A surface that mixes tyrosine rings and aliphatic side chains with lysines and arginines poses an awkward chemical problem, because a binder that covers the nonpolar parts also displaces water from the polar ones. The target here, a PadR family transcriptional regulator, spreads such a surface over helices, strands and a loop.

The target sequence is: MGKHLKRLEKLNTTECLWVYVLKILSDGPSHAYVLRERIENEYGFKPGTVTAYKVLYDLQSLGLVTKKREGMKRIYEITDKGRKDLEKAIAFYEKLAQMLGKTSNTFKAPLEA

The starting design, a minibinder of 91 residues, is: QPEIAWKTMQLLHKLASKIIKRVLKRRGIDSDETYIIIMDVVMFALYDEYDVDMDEDAEDSEEEVKEAVKVMRKIAKKMLMENLGVKDVDI

Backbone model:
Amino acid sequence: MGKHLKRLEKLNTTECLWVYVLKILSDGPSHAYVLRERIENEYGFKPGTVTAYKVLYDLQSLGLVTKKREGMKRIYEITDKGRKDLEKAIAFYEKLAQMLGKTSNTFKAPLEA
Amino acid sequence: QPEIAWKTMQLLHKLASKIIKRVLKRRGIDSDETYIIIMDVVMFALYDEYDVDMDEDAEDSEEEVKEAVKVMRKIAKKMLMENLGVKDVDI
């Protein structure tokens, strides 16, 4: 795979990890420790451990997730704000794919002076 | 709030994980859940302590790395003591 395509993939997986974290949490609460494995199983890439903790920390700081106590453990849950931002991110990717997938062979009449 | 390189935070994570696993094993605690609890509070405390430079090529000086390791060890010791309910641990 060429360098430019590897960079594109990285930008939309590991460097855009927050989308995948929100998506997994939209399906149910999860522990921070296991998120890396869940992302690998569901999306085919394995984020770095430090990256996963940083993303969760940032998402909590932004109010997109909350942490909740389950016995002695902490679990993370998506908030309503997080669900809305996830919807916006999905819409962004759908729009981008549609825009880039359009053909340039659109037929137009010439403009008249 | 002091800044550390991404590489340094990755090192702190690896070292903290090893410290926590070693202490739990030595104390006869075979619990993934206890490990998860302590690791979680240690990592969030590290992100409270440091801003992280996400540039993959950034490097801290040897002295900065040594100081960050000292801070991580203090945090790990504190979180182990608090979560295990003990007055001291040997890390």

All structures and outcomes are computed rather than measured, with each change in binding reflecting how a structure prediction model rates that variant's interface. Every round alters the current lead, meaning the best design so far.

Round 1 makes the substitution Phe44Met in the binder's second helix, where the phenyl ring lies against the target's Leu56, Tyr57 and Tyr76. Following Phe44Met, this binder is predicted to bind the target less tightly, so Phe44 stays. No reliable pose emerges for the variant. One inference is that the starting interface depends on the broad, rigid ring to settle into place.

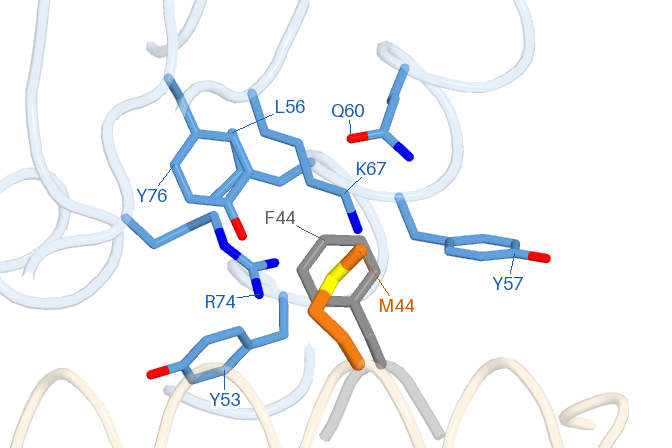
Phe44Met is shown with the old side chain in gray, the new one in orange and target residues, including Leu56, Tyr57 and Tyr76, in blue. Each close-up shows one of several predicted models, with close polar atoms joined by dashes; the text follows the consensus of the predictions, so the two can differ.

Round 2 tries Val41Trp on the same helix, replacing a small side chain that touches the target's Arg74. Against the current lead, Val41Trp likely ties on binding, and it is not kept. The tryptophan reaches the target's Arg69 as well as Arg74. There appears to be room for a large residue here, but little reward for size alone.

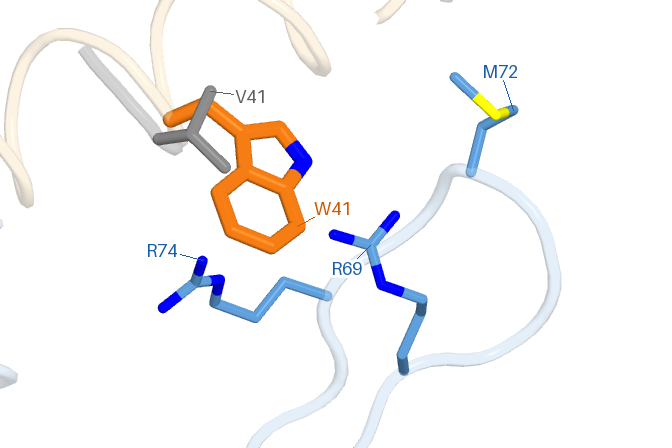
Val41Trp is shown with the target's Arg69, Met72 and Arg74.

Round 3 moves to the first helix with Met9Tyr, where methionine rests on the target's Val50. Met9Tyr leaves the binder's predicted hold on the target looser than the current lead's. The variant cannot be placed with confidence, so its contacts are unknown. A stiff aromatic ring may fit less easily beside Val50 than a flexible methionine.

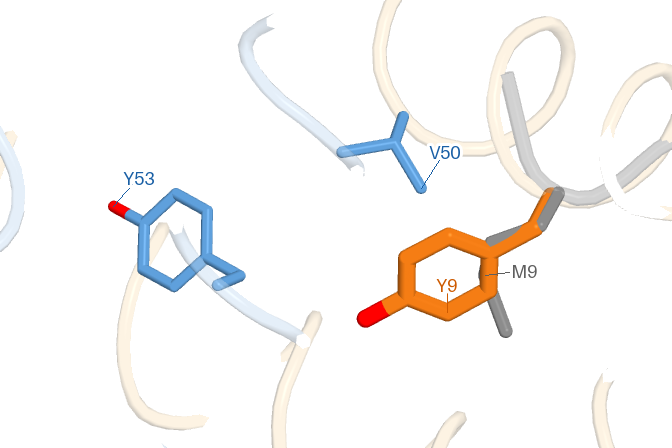
Met9Tyr is laid onto the earlier design's pose beside the target's Val50 and Tyr53.

Round 4 tests Val41Gln, again changing the valine next to the target's Arg74. With Val41Gln, the binder is expected to bind less tightly, and valine stays. The bound arrangement is uncertain. Possibly a neutral amide gives up the nonpolar contact that valine and tryptophan both offer, without enough attraction to the arginine to compensate.

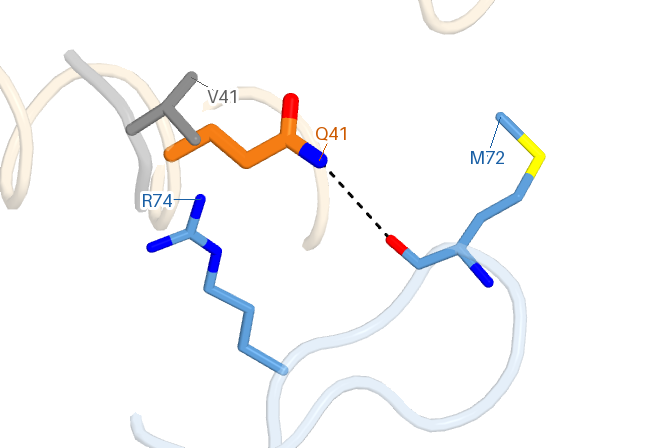
Val41Gln appears alongside the target's Met72 and Arg74.

Round 5 combines Phe44Tyr/Glu56Asp. The binder's Phe44 sits among the target's Leu56, Tyr57 and Tyr76, while its loop residue Glu56 forms a salt bridge with the target's Lys10. Against the current lead, the pair likely loses on binding, and the starting design remains in front. There is no dependable pose to inspect. Burying a new hydroxyl or shortening the acid could each be costly, and this round cannot separate them.

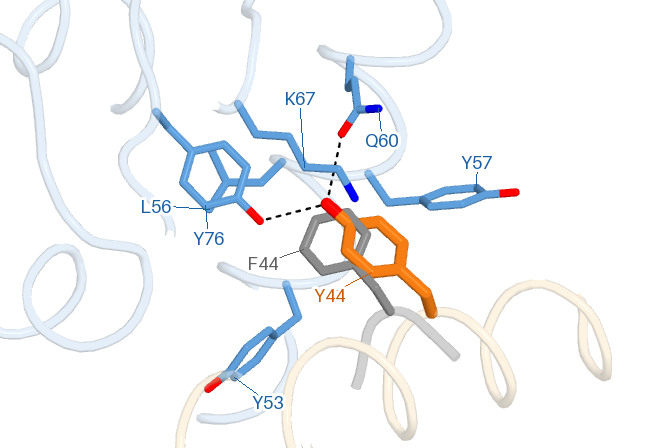
Phe44Tyr is drawn among target residues including Leu56, Tyr57 and Tyr76.

Round 6 makes Tyr47Phe in the second helix. The tyrosine lies against the target's Tyr53, Lys54 and Tyr57 and forms a hydrogen bond to the backbone of its Val50. Tyr47Phe leaves the modelled hold on the target far tighter, and the variant becomes the current lead. Phenylalanine keeps the ring's packing partners and loses the hydrogen bond, while the binder's Trp6 gains contact with the target's Lys54. The hydroxyl may have cost more to strip of water than its bond repaid, or it may have held the ring at an awkward angle.

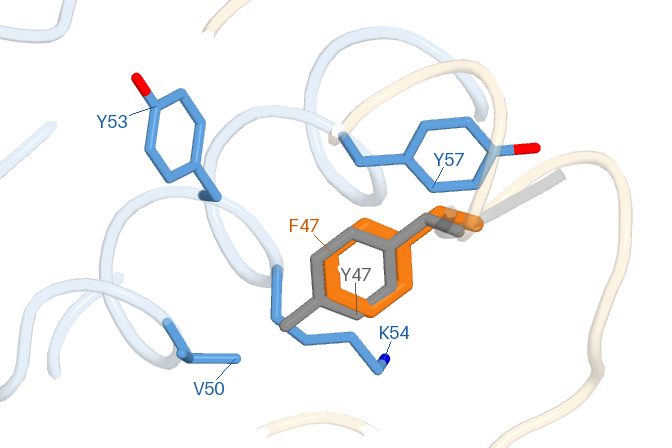
Tyr47Phe is shown with the target's Val50, Tyr53, Lys54 and Tyr57.

Round 7 introduces Asp40Gly, removing a second-helix side chain that touches the target's Tyr53 and forms a hydrogen bond with its Tyr76. Following Asp40Gly, this binder is predicted to bind far less tightly, so Asp40 stays. The variant has no well-defined placement. Glycine cannot supply the side-chain hydrogen bond and also tends to destabilize helices, and either effect could contribute.

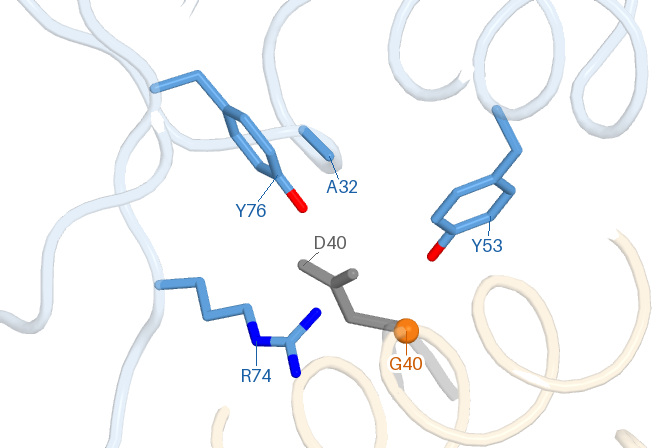
Asp40Gly is laid onto the earlier design's pose near the target's Tyr53, Arg74 and Tyr76.

Round 8 tries Glu33Asp, shortening a second-helix residue that lies along the target's Lys73 and forms a salt bridge with it. Compared with the current lead, Glu33Asp likely ties on binding, and glutamate is retained. Aspartate preserves both the contact and the bridge, perhaps because the flexible lysine can meet an acid of either length.

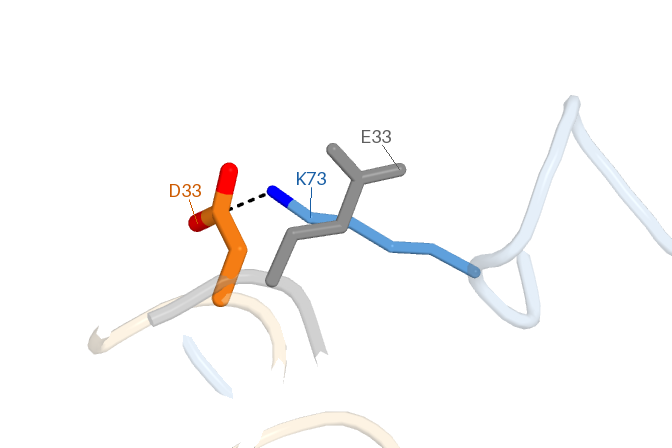
Glu33Asp is drawn beside the target's Lys73.

Round 9 tests Ile37Lys one helical turn along, where isoleucine meets the target's Met72 and Lys73. Ile37Lys leaves the predicted hold looser than the current lead's and is dropped. The lysine finds no lasting partner on the target, although a backbone hydrogen bond appears between the binder's Phe47 and the target's Tyr57. Lost nonpolar contact and a positive charge close to Lys73 are both plausible causes.

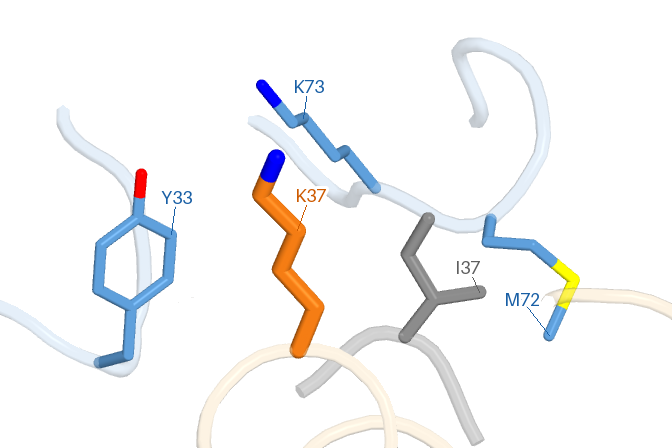
Ile37Lys appears with the target's Tyr33, Met72 and Lys73.

Round 10 makes Phe47Glu, exchanging the ring that sits against the target's Tyr53, Lys54 and Tyr57 for an acid. After Phe47Glu, the binder is expected to bind far less tightly, and Phe47 stays. No trustworthy pose results. Despite the nearby lysine, this spot seems to need a nonpolar surface, which would agree with the response to removing the tyrosine hydroxyl.

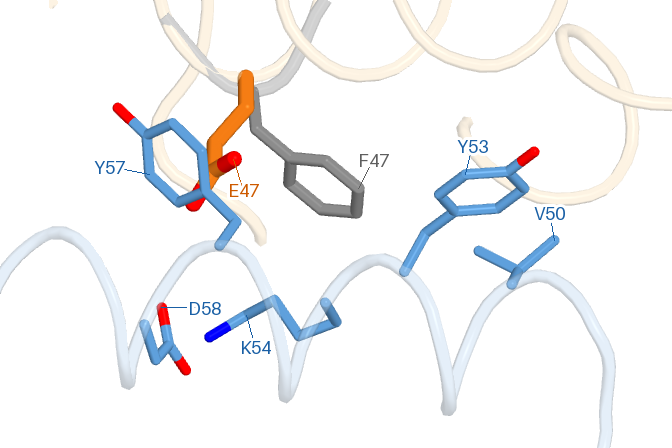
Phe47Glu is laid onto the earlier design's pose among target residues including Tyr53, Lys54, Tyr57 and Asp58.

Round 11 tries Asp40Leu, replacing the aspartate that contacts the target's Tyr53 and Tyr76 with a nonpolar residue of similar shape. Against the current lead, Asp40Leu likely loses on binding by a wide margin. Its position on the target is unresolved. Since leucine suits helices well, the large losses with both leucine and glycine point toward the missing carboxylate and its hydrogen bond to Tyr76.

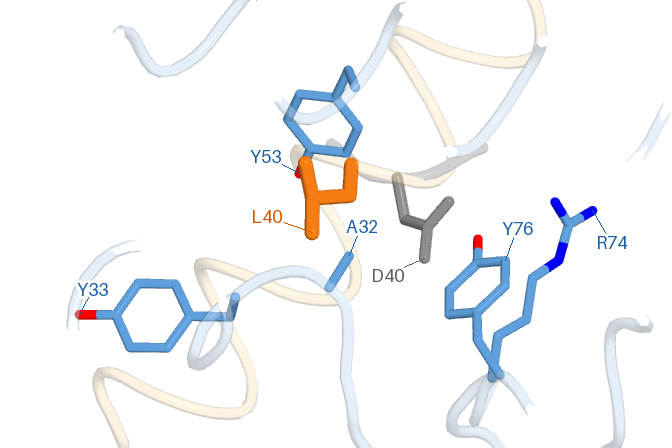
Asp40Leu is laid onto the earlier design's pose near the target's Tyr33, Tyr53, Arg74 and Tyr76.

Round 12 introduces Ile36Lys at a second-helix position that leans on the target's Tyr33. Ile36Lys leaves the computed hold about as it was, and the lead is unchanged. Lysine still touches Tyr33, probably through its hydrocarbon stem. The binder's Glu33 and Asp40 also engage that tyrosine, and its Phe47 gains a backbone hydrogen bond with the target's Tyr57, but these additions bring no clear benefit.

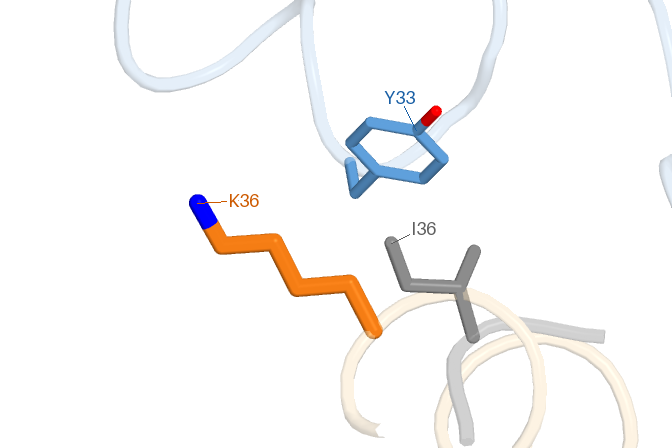
Ile36Lys is shown next to the target's Tyr33.

Round 13 tests Val41Asp, at a valine that only grazes the target's Arg74 in the current lead. Following Val41Asp, this binder is predicted to bind far more tightly, and it takes the lead. Aspartate forms salt bridges with the target's Arg69 and Arg74. Nearby, the binder's Asp40 gains a salt bridge with the target's Lys67 and contact with Arg74, and the binder's Met39 meets the target's Tyr53. Charge pairing is the likely explanation, since neither bulky tryptophan nor neutral, polar glutamine helped here in the starting design.

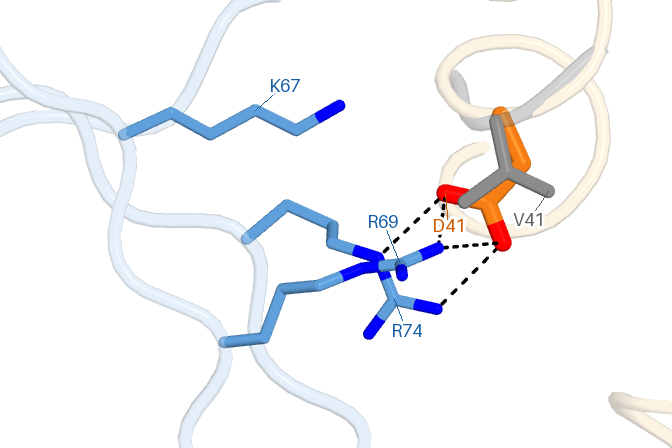
Val41Asp is drawn with the target's Lys67, Arg69 and Arg74.

Round 14 combines Ile36Tyr/Ile37Ala. In the current lead, Ile36 touches the target's Tyr33, and Ile37 touches the target's Met72 and Arg74. Against that lead, the pair likely wins on binding, and both substitutions are carried forward. Tyr36 stays against Tyr33, Ala37 keeps only Met72, and the binder's Glu33 and Thr34 now reach Met72 too. Aromatic packing may improve, or the smaller alanine may let the helix approach the target's loop. Neither substitution is tested alone, so the credit belongs to the pair.

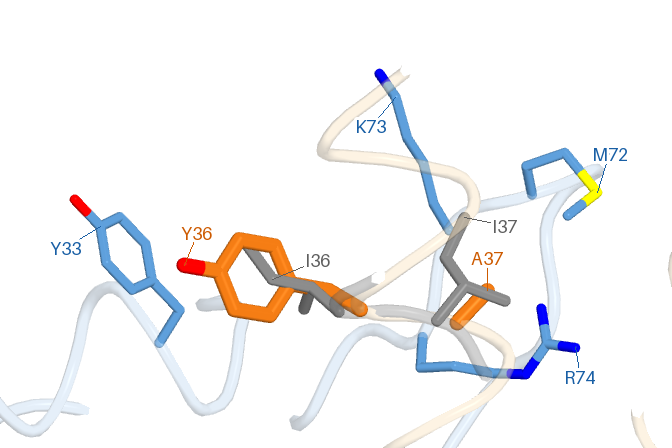
Ile36Tyr/Ile37Ala is shown with the target's Tyr33, Met72, Lys73 and Arg74.

Round 15 makes His13Gln/Met54Phe. The binder's His13, in the first helix, rests on the target's Thr49 and Val50, and its loop residue Met54 just brushes the target's Lys54. Together they leave the predicted hold much as it was, and neither is kept. Gln13 retains the histidine's partners, and Phe54 settles against Lys54. Meanwhile, the binder's Trp6 loses contact with that lysine, its Asp41 loses a salt bridge to the target's Lys67, and its Phe47 loses a backbone hydrogen bond with the target's Tyr57. Gains and losses may roughly cancel.

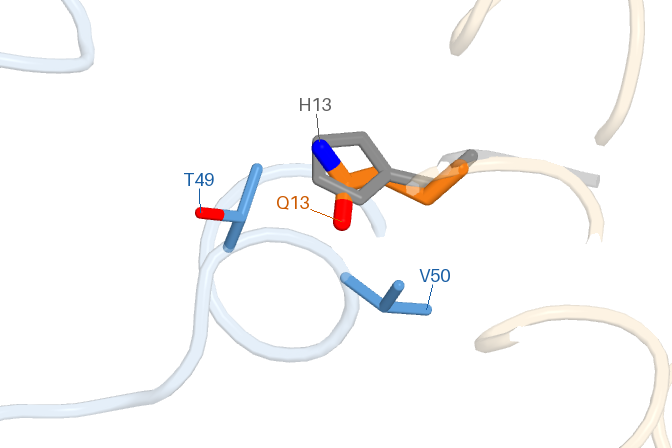
His13Gln appears beside the target's Thr49 and Val50.

Round 16 takes His13Gln alone, changing the same histidine over the target's Thr49 and Val50. With His13Gln, the binder is expected to bind about as tightly as the current lead, which stays in place. Glutamine touches both residues, suggesting that the imidazole ring is dispensable. The contact losses of the previous round do not recur, which tentatively links them to Met54Phe.

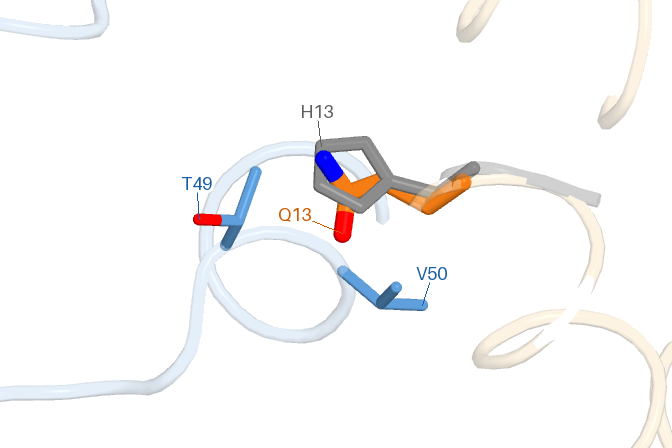
His13Gln is shown with the target's Thr49 and Val50.

Round 17 applies Phe44Met to the current lead, whose ring contacts the target's Leu56, Tyr57, Lys67 and Tyr76. Against this lead, Phe44Met likely ties on binding, and phenylalanine is retained. Methionine lies against the target's Tyr53 and Tyr57. The same substitution was unfavorable in the starting design, so the changes adopted since may have made the interface less dependent on this ring.

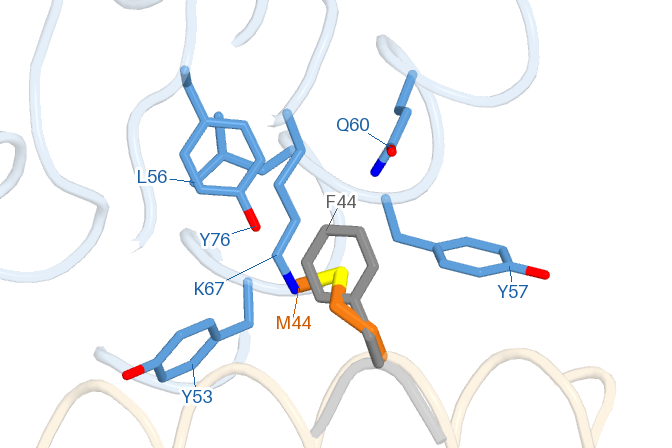
Phe44Met is drawn among target residues including Tyr53, Leu56, Tyr57, Lys67 and Tyr76.

Round 18 tries Trp6Glu in the first helix, where tryptophan covers the target's Val50, Thr51 and Lys54. Trp6Glu leaves the modelled hold essentially unchanged and is not adopted. Glutamate makes only glancing contact with Thr51. The binder's Met9 takes over from His13 against the target's Val50, and its Glu56 gains a salt bridge with the target's Lys10. These shifts may compensate, or the tryptophan may contribute less than its size suggests.

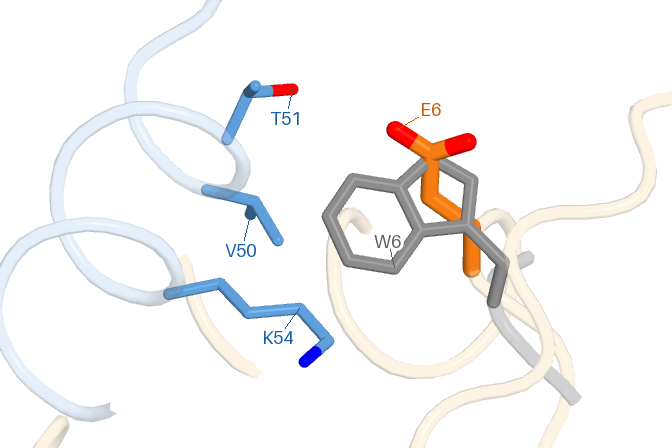
Trp6Glu is shown with the target's Val50, Thr51 and Lys54.

The best design overall is the lead from round 14. It carries Ile36Tyr/Ile37Ala/Val41Asp/Tyr47Phe, has a confidently modelled interface and is predicted to bind far more tightly than the start.

Its sequence is: QPEIAWKTMQLLHKLASKIIKRVLKRRGIDSDETYYAIMDDVMFALFDEYDVDMDEDAEDSEEEVKEAVKVMRKIAKKMLMENLGVKDVDI

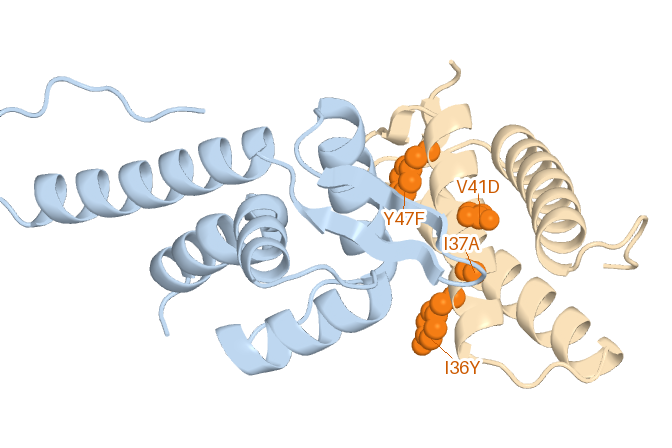
The whole final complex is shown with the target in pale blue, the binder in pale orange and the side chains that differ from the start as orange spheres.

The predictions favor a binder whose second helix presents acids to the target's basic strands and nonpolar rings to its tyrosine-rich helix. Binder positions 40 and 41 both favor aspartate, with Asp40 engaging the target's Tyr76 and Lys67, and Asp41 pairing with the target's Lys67, Arg69 and Arg74. Position 47 favors phenylalanine against the target's Tyr53, Lys54 and Tyr57, even at the price of a hydrogen bond. Phenylalanine is also the safer choice at 44, although methionine is tolerated in the best design. Near the target's Tyr33 and Met72, tyrosine at 36 and alanine at 37 are favored as a pair.

The edges look more permissive, with the binder accepting either acid at 33, glutamine at 13 and glutamate at 6. The predictions argue most strongly against glycine or leucine at 40 and glutamate at 47, and also against lysine at 37 and, in the starting design, glutamine at 41 or tyrosine at 9. Negative charge is therefore favored where it meets the target's cluster of arginines and lysine, while the neighboring patch around its Tyr53 and Tyr57 calls for a nonpolar ring.